Shaping a minibinder against a Halomonas lectin

The starting design is a 68-residue minibinder that lays two helices and their connecting loop against a lectin from Halomonas, possibly one domain of the full protein.

Target sequence: MKLWSGNVSAAAENGISSGVKVSKGDVITILANGWVKYASSEHAWAAPQGAAGRSDLPESIATLVAVINGTKYSVGNYLYRWEVPEAGEISFLFNDRPGTFSDNSGEFDVEVYAEASQSNAETWDGVLPGNSVDGVETNMAVKKGDVISIRASGGIHISQEGKELGPDGSMRGSSKNAIFPPAQLASVVMKIAGTYYPVGKELSEFVVPEDGEVSFIVNDEPGSHADNRGEFSIHMDVKRA

Starting binder: MSVEEIMEQAGNIFKDFKKALRERLEFLKAEGRDSEEERKEVAINELKLFAFRLEQLVLRVERSLEQQ

The predicted pose of the binder on its target:
Amino acid sequence: MKLWSGNVSAAAENGISSGVKVSKGDVITILANGWVKYASSEHAWAAPQGAAGRSDLPESIATLVAVINGTKYSVGNYLYRWEVPEAGEISFLFNDRPGTFSDNSGEFDVEVYAEASQSNAETWDGVLPGNSVDGVETNMAVKKGDVISIRASGGIHISQEGKELGPDGSMRGSSKNAIFPPAQLASVVMKIAGTYYPVGKELSEFVVPEDGEVSFIVNDEPGSHADNRGEFSIHMDVKRA
Amino acid sequence: MSVEEIMEQAGNIFKDFKKALRERLEFLKAEGRDSEEERKEVAINELKLFAFRLEQLVLRVERSLEQQ
Repeated sequence: MKLWSGNVSAAAENGISSGVKVSKGDVITILANGWVKYASSEHAWAAPQGAAGRSDLPESIATLVAVINGTKYSVGNYLYRWEVPEAGEISFLFNDRPGTFSDNSGEFDVEVYAEASQSNAETWDGVLPGNSVDGVETNMAVKKGDVISIRASGGIHISQEGKELGPDGSMRGSSKNAIFPPAQLASVVMKIAGTYYPVGKELSEFVVPEDGEVSFIVNDEPGSHADNRGEFSIHMDVKRA
Repeated sequence: MSVEEIMEQAGNIFKDFKKALRERLEFLKAEGRDSEEERKEVAINELKLFAFRLEQLVLRVERSLEQQ
């Protein structure tokens, strides 16, 4: 059940309250998407997971965090089935250094879901690099009638000069020569038994039409993935028929 | 799933198809890429997604009958 959705401005030094009140032991899922600018330089962009190529930053700086009672918890692109460690109201913050927020711009789109305290679904969590030529194998076999739900977050580049793209990809480029032309260029697509299916940011309650193993790939032109950068984070759950 | 729910979901799929197609065509026009060939290509792709969503609706209905 969706508890909240909202935008988290990179310039909000005190963060943004979701209004979501939790108790210790509640299980929630947090998904985040988007890109923010954290400095005036041309290349100072961050996804919720952090600034690309900035291994010099402390681990949680320039990332999305959740805040409960003043304590910061790393979120990044997502937290799936996170067991809440304390009671309180959840706020979200682009965790920049104090006093550096005035030059920040942009926002993350953040969604919060309530989960059951235990899941009976089989799950897979993984990373789909933008430069993955063959995509990513989940090694999960599914059968006709199984129900898959997928959420993706994060961002990639498919050109040197293009802006970073979320899992829904872009209308700017033609998908004519992409692996799955019906879906937007650079979007997340799924493969089962040689057939491609659109995913994007979310594919909910997909009924598996035939048996196979599940994999994901970026919907780019075959052979052009090697120059891509960045990654998507993908969560999949499978409910057996 | 009731017949009324099926009709509502099918209607929403069609509404979403029209909205998505309209948005993609306006984007092509704004980018100066709205040749008849490119417009038809976009339309065909959106029709394929529409068909995919309708087939998924069928599978969901069939699954709900098996679970009653």

The binder's first helix and loop meet the target loop around Met171 and Arg172. Its second helix runs past the target's Lys176 and Pro182 to strand residues including Tyr197, Phe206 and Val207. All structures and outcomes here come from computation, with nothing measured in an assay. Each mutant carries swaps in the binder and is compared with the template, the best design so far.

1. What happens when Phe27 in the first helix is swapped to Trp?

Prediction: binding is weaker, and the template stays. Both rings rest against the target's Met171 and Arg172, but binder Arg24 loses its contact with Met171. The larger ring finds no new partner and may disturb its neighbor.

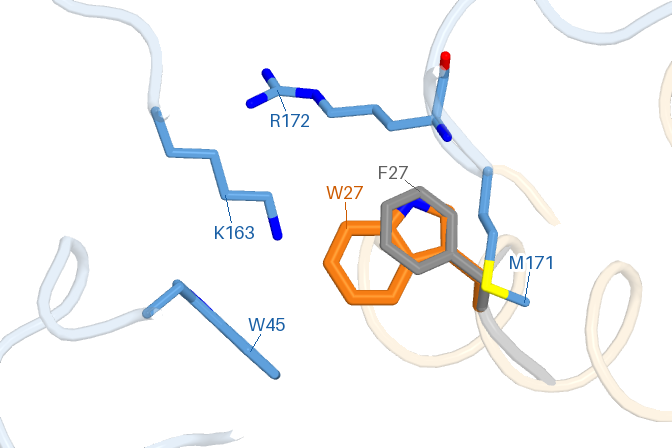
Phe27 to Trp with target Met171 and Arg172; close-ups show the old side chain in gray, the new in orange and target residues in blue. The close-ups each come from a single predicted structure, whose polar contacts are dashed; the text follows the consensus of the predictions, so the two can differ.

2. What about Glu41 to Arg, Lys48 to His and Leu59 to Glu, all in the second helix?

Prediction: affinity is far lower, and the mutant has no reliable placement. The original residues touch the target's Lys176, Pro182 and Val207, respectively. Arginine may repel the lysine, and glutamate may suit the nonpolar valine poorly, but the effects cannot be separated.

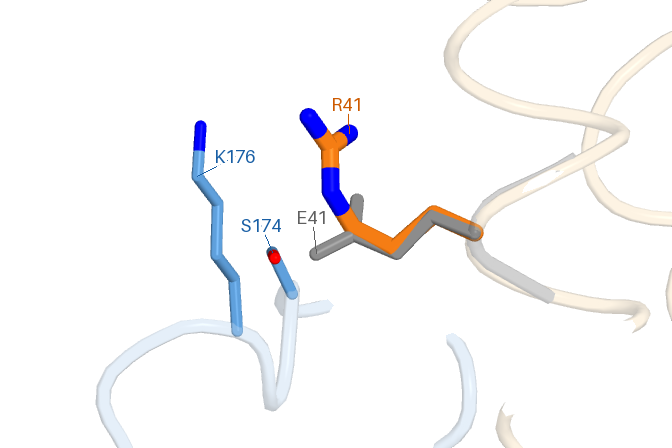
Glu41 to Arg beside target Ser174 and Lys176.

3. Suppose Phe27 to Trp comes with Glu31 to Ala and Phe52 to Met?

Prediction: the combination is beneficial and becomes the template. Trp27 keeps the contacts of Phe27, while Ala31 gives up a salt bridge to the target's Arg172. Position 52 trades target Tyr197, Pro198 and Phe206 for Phe180. Binder Asn45, Leu49 and Leu59 gain contacts with target Pro181, Phe180 and Pro209, respectively, though Arg24 again leaves Met171. Flexible methionine may let the helix settle closer, but no single swap can take the credit.

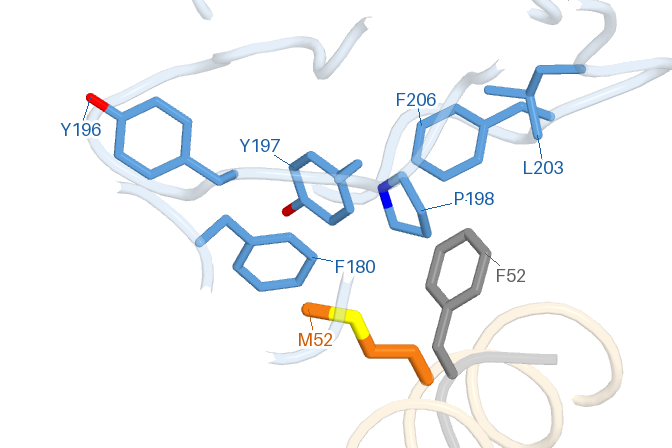
Phe52 to Met among target Phe180, Tyr197, Pro198 and Phe206.

4. How does Arg24 to Trp, in the first helix, fare?

Prediction: it ranks far lower. In the template, Arg24 hydrogen-bonds to the backbone of the target's Pro182, whereas tryptophan only grazes target Gly53. The binder shifts, with its Met52 reaching target Tyr197 and its Trp27 leaving Met171. A rigid ring probably cannot replace arginine's long polar reach.

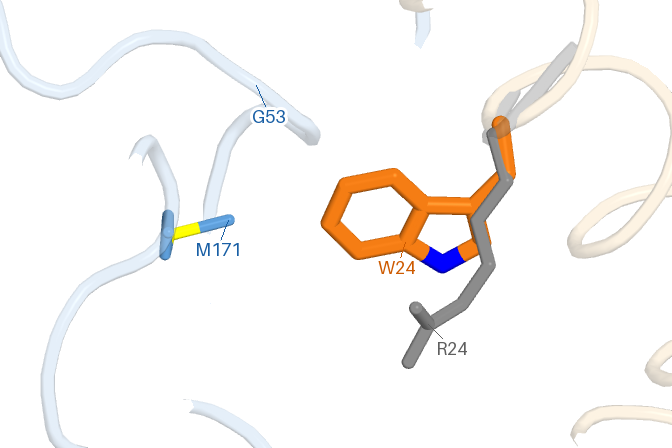
Arg24 to Trp with target Gly53 and Met171.

5. What does Gln56 to Val do in the second helix?

Prediction: binding is much weaker, with no dependable pose. Gln56 lies against the target's Phe206 and Val207 and hydrogen-bonds to the Val207 backbone. Valine is shorter and has no polar group, so it probably removes an anchor to this strand.

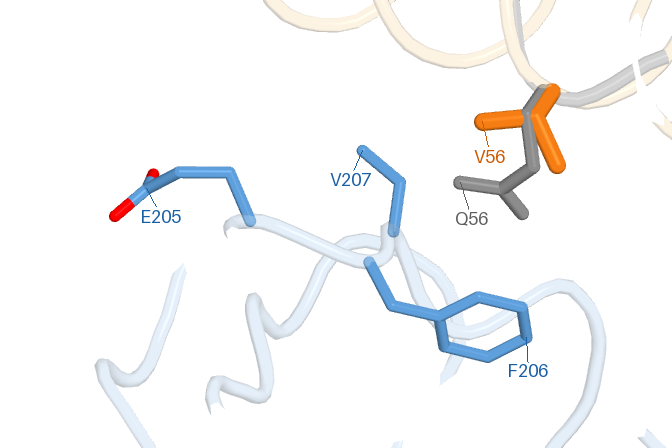
Gln56 to Val beside target Glu205, Phe206 and Val207.

6. And if Trp27 becomes Tyr?

Prediction: the swap is neutral, so Trp27 stays. Tyrosine covers the same target residues, Met171 and Arg172, suggesting that either aromatic face serves here.

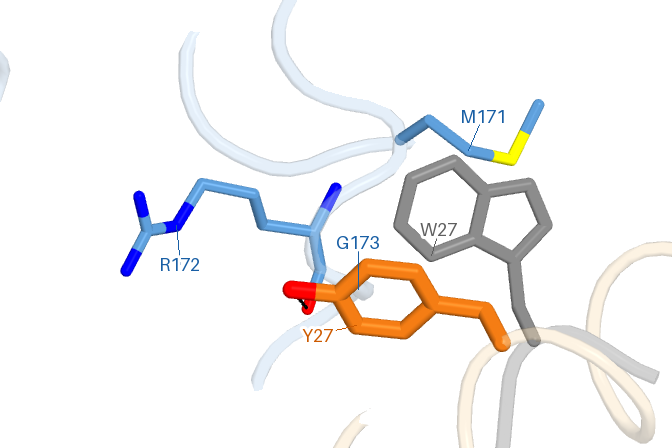
Trp27 to Tyr against target Met171, Arg172 and Gly173.

7. What follows from Arg33 to Glu in the loop, with Glu41 to Met and Leu49 to Phe?

Prediction: the set is strongly deleterious, and the binder's position becomes uncertain. In the template, Arg33 brushes target Arg172 and Ser174, Glu41 meets Lys176, and Leu49 nestles among Phe180, Pro182 and Pro198. Crowding by phenylalanine or the loss of an acid beside the lysine could each contribute.

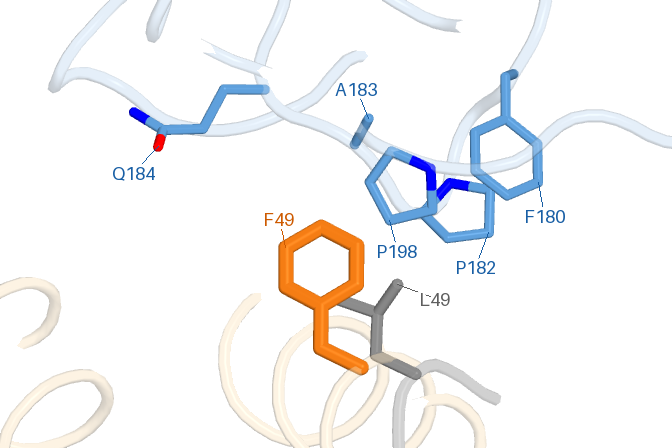
Leu49 to Phe among target Phe180, Pro182 and Pro198.

8. How does the second helix take Glu41 to Pro, Asn45 to Gln and Arg63 to Pro?

Prediction: affinity falls sharply, and no trustworthy pose emerges. Glu41 normally touches the target's Lys176, while Asn45 and Arg63 hydrogen-bond to the backbone at target Pro181 and Gly145. Prolines tend to break helices, and the longer glutamine may misplace its amide.

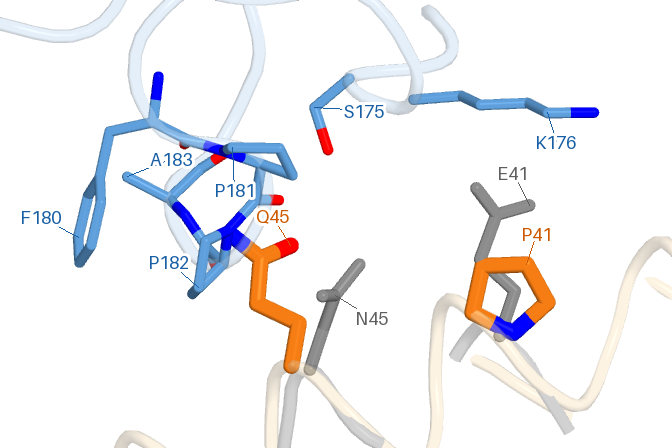
Asn45 to Gln and Glu41 to Pro near target Lys176, Pro181 and Pro182.

9. What if Trp27 and Met52 both return to Phe, along with Ser64 to Asp?

Prediction: the mutant ranks lower. Position 27 keeps its partners, and position 64 has no lasting target contact either way. Phe52 moves back onto target Tyr197, Pro198 and Phe206, and both it and Leu49 lose the target's Phe180. This hints that reaching Phe180 matters, although the other swaps may contribute.

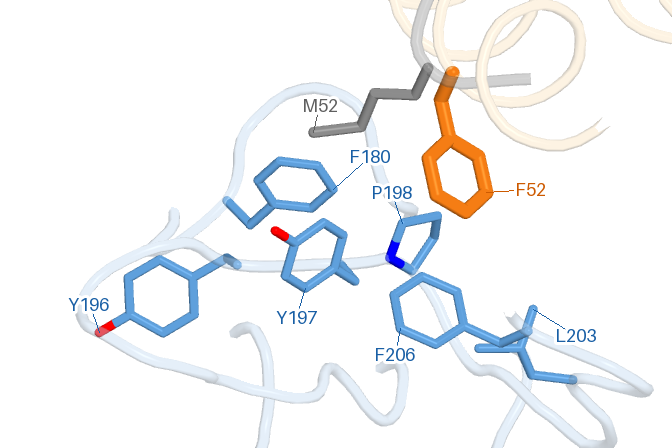
Met52 to Phe among target Phe180, Tyr197, Pro198 and Phe206.

10. What comes of Leu28 to Ala in the first helix?

Prediction: binding is stronger, and this mutant is the new template. Neither side chain holds a steady contact with the target. Yet binder Arg24 gains a hydrogen bond to target Ser175, Ala31 now touches Arg172, and Arg33 bonds to the Gly173 backbone. Trimming leucine may give these neighbors room to approach the target loop.

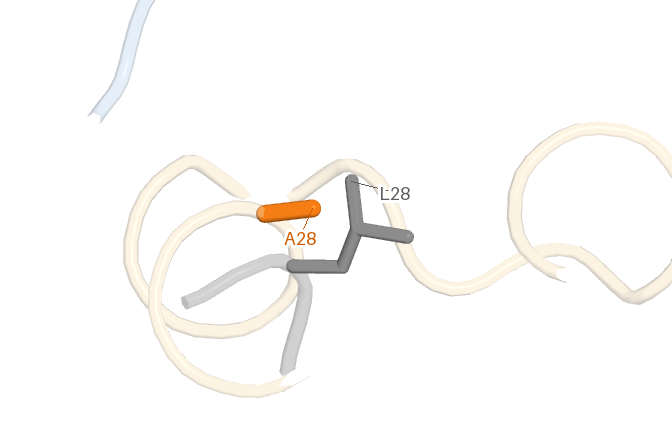
Leu28 to Ala, with no target residue close enough to be drawn.

11. Now what about Arg24 to Gln, Trp27 to Tyr and Arg33 to His?

Prediction: the mutant ranks far below the template. Arg24 bonds to target Ser175 and the backbone of Pro182 and Ala183, while glutamine merely skims Gly173 and Gln184. His33 loses arginine's backbone bonds to target Arg172 and Gly173. Tyr27 gains a bond to the Arg172 backbone but leaves Met171. Binder Ala31 also loses its contact, Glu41 its salt bridge and Asn45 its backbone bond. Since Tyr27 alone is neutral in the earlier template, the missing arginines are the likelier cause.

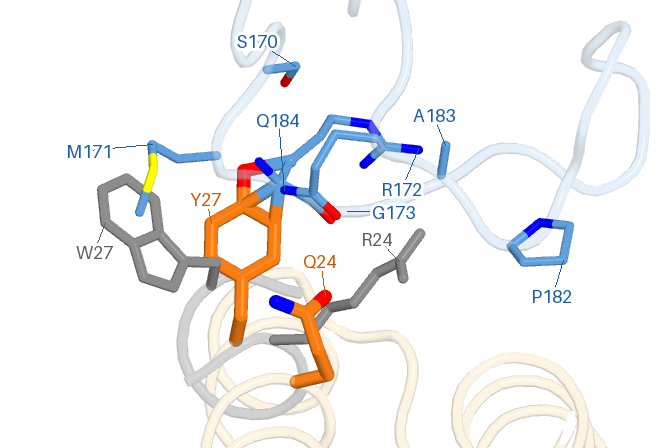
Trp27 to Tyr and Arg24 to Gln near target Met171, Arg172, Gly173 and Pro182.

12. Where do Arg33 to Lys, Asn45 to Met and Gln56 to Met lead?

Prediction: affinity is much lower, and the docking is unresolved. Each original residue hydrogen-bonds to target backbone, at Arg172 and Gly173, Pro181, and Val207, respectively. Lysine lacks arginine's forked tip and methionine has no amide, so these bonds probably suffer.

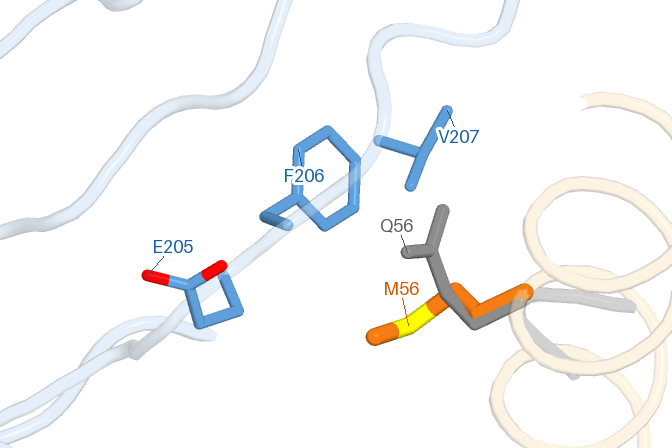
Gln56 to Met beside target Glu205, Phe206 and Val207.

13. What is the effect of Glu23 to Met, Leu59 to His and Arg63 to Asp?

Prediction: together they are highly deleterious, leaving no credible pose. Glu23 has no stable target partner. Leu59 covers target Val207 and Pro209, while Arg63 lies along Val147 and Val207 and bonds to the Gly145 backbone. Histidine may be too polar for this patch, and aspartate cannot donate arginine's bond.

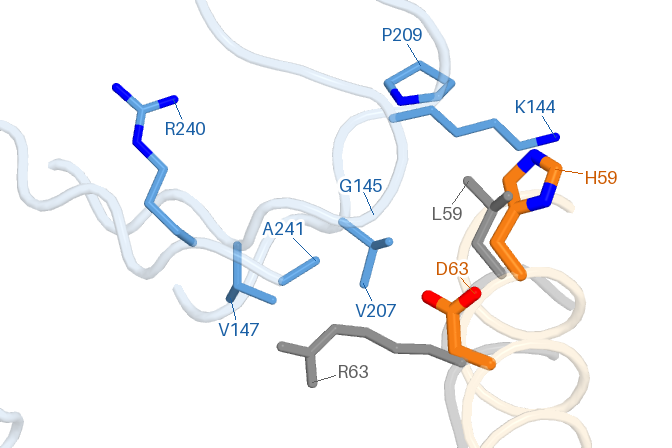
Arg63 to Asp and Leu59 to His near target Gly145, Val147, Val207 and Pro209.

14. How does the first helix respond to Ala31 to Ile?

Prediction: binding weakens greatly. Isoleucine loses alanine's contact with the target's Arg172, and binder Arg33 lets go of target Arg172, Gly173 and Ser174. Branched bulk here probably holds the binder's loop away.

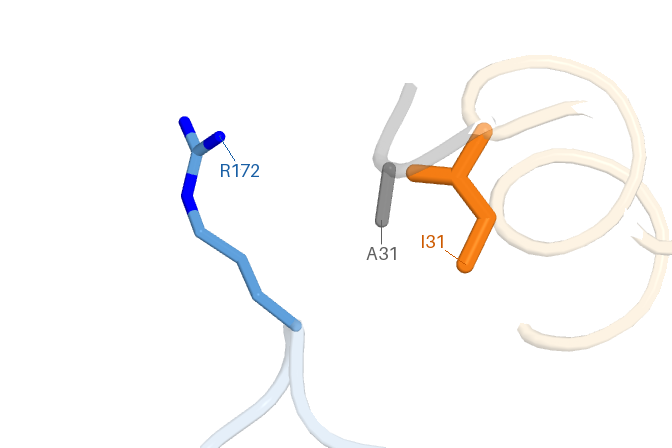
Ala31 to Ile beside target Arg172.

15. What does Met52 to Ser do?

Prediction: affinity drops steeply. Methionine in this template reaches the target's Phe180 and Tyr197, while serine makes no lasting contact. The short polar side chain probably leaves these rings uncovered.

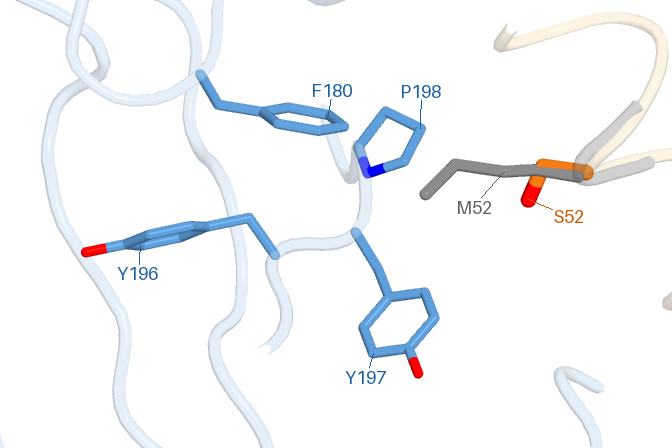
Met52 to Ser facing target Phe180, Tyr197 and Pro198.

The best design overall is mutant 10, carrying Phe27 to Trp, Leu28 to Ala, Glu31 to Ala and Phe52 to Met. It ranks far above the start, and its predicted interface is confident.

Final binder: MSVEEIMEQAGNIFKDFKKALRERLEWAKAAGRDSEEERKEVAINELKLFAMRLEQLVLRVERSLEQQ

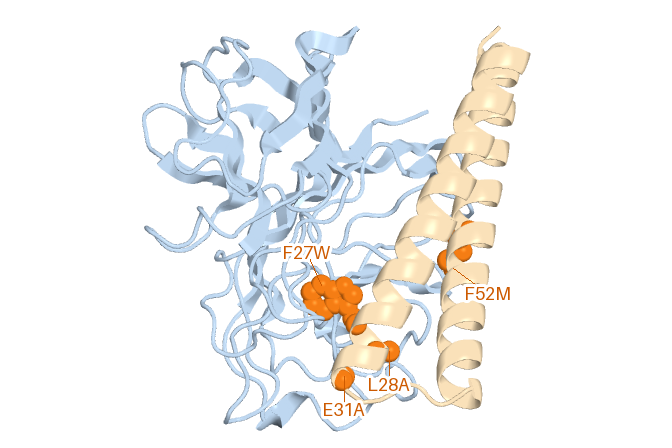
The final complex, with the target in pale blue, the binder in pale orange and side chains that differ from the start as orange spheres.

Against this lectin, the predictions favor polar side chains that reach exposed backbone: binder Arg24 to target Pro182 and Ala183, Arg33 to Arg172 and Gly173, Asn45 to Pro181, Gln56 to Val207, and Arg63 to Gly145. Binder Glu41 adds a salt bridge to target Lys176. Nonpolar packing comes from Trp or Tyr at binder position 27, Met52 against target Phe180 and Tyr197, and Leu49 and Leu59 against the target's prolines and Val207. Alanines at binder positions 28 and 31 appear to allow a close approach.

The predictions argue against Trp at binder position 24, Ile at 31, Ser at 52 and Val at 56. Positions 33, 41, 45, 48, 49, 59 and 63 change only in combination, so the case for keeping each, and for avoiding helix prolines, is less direct.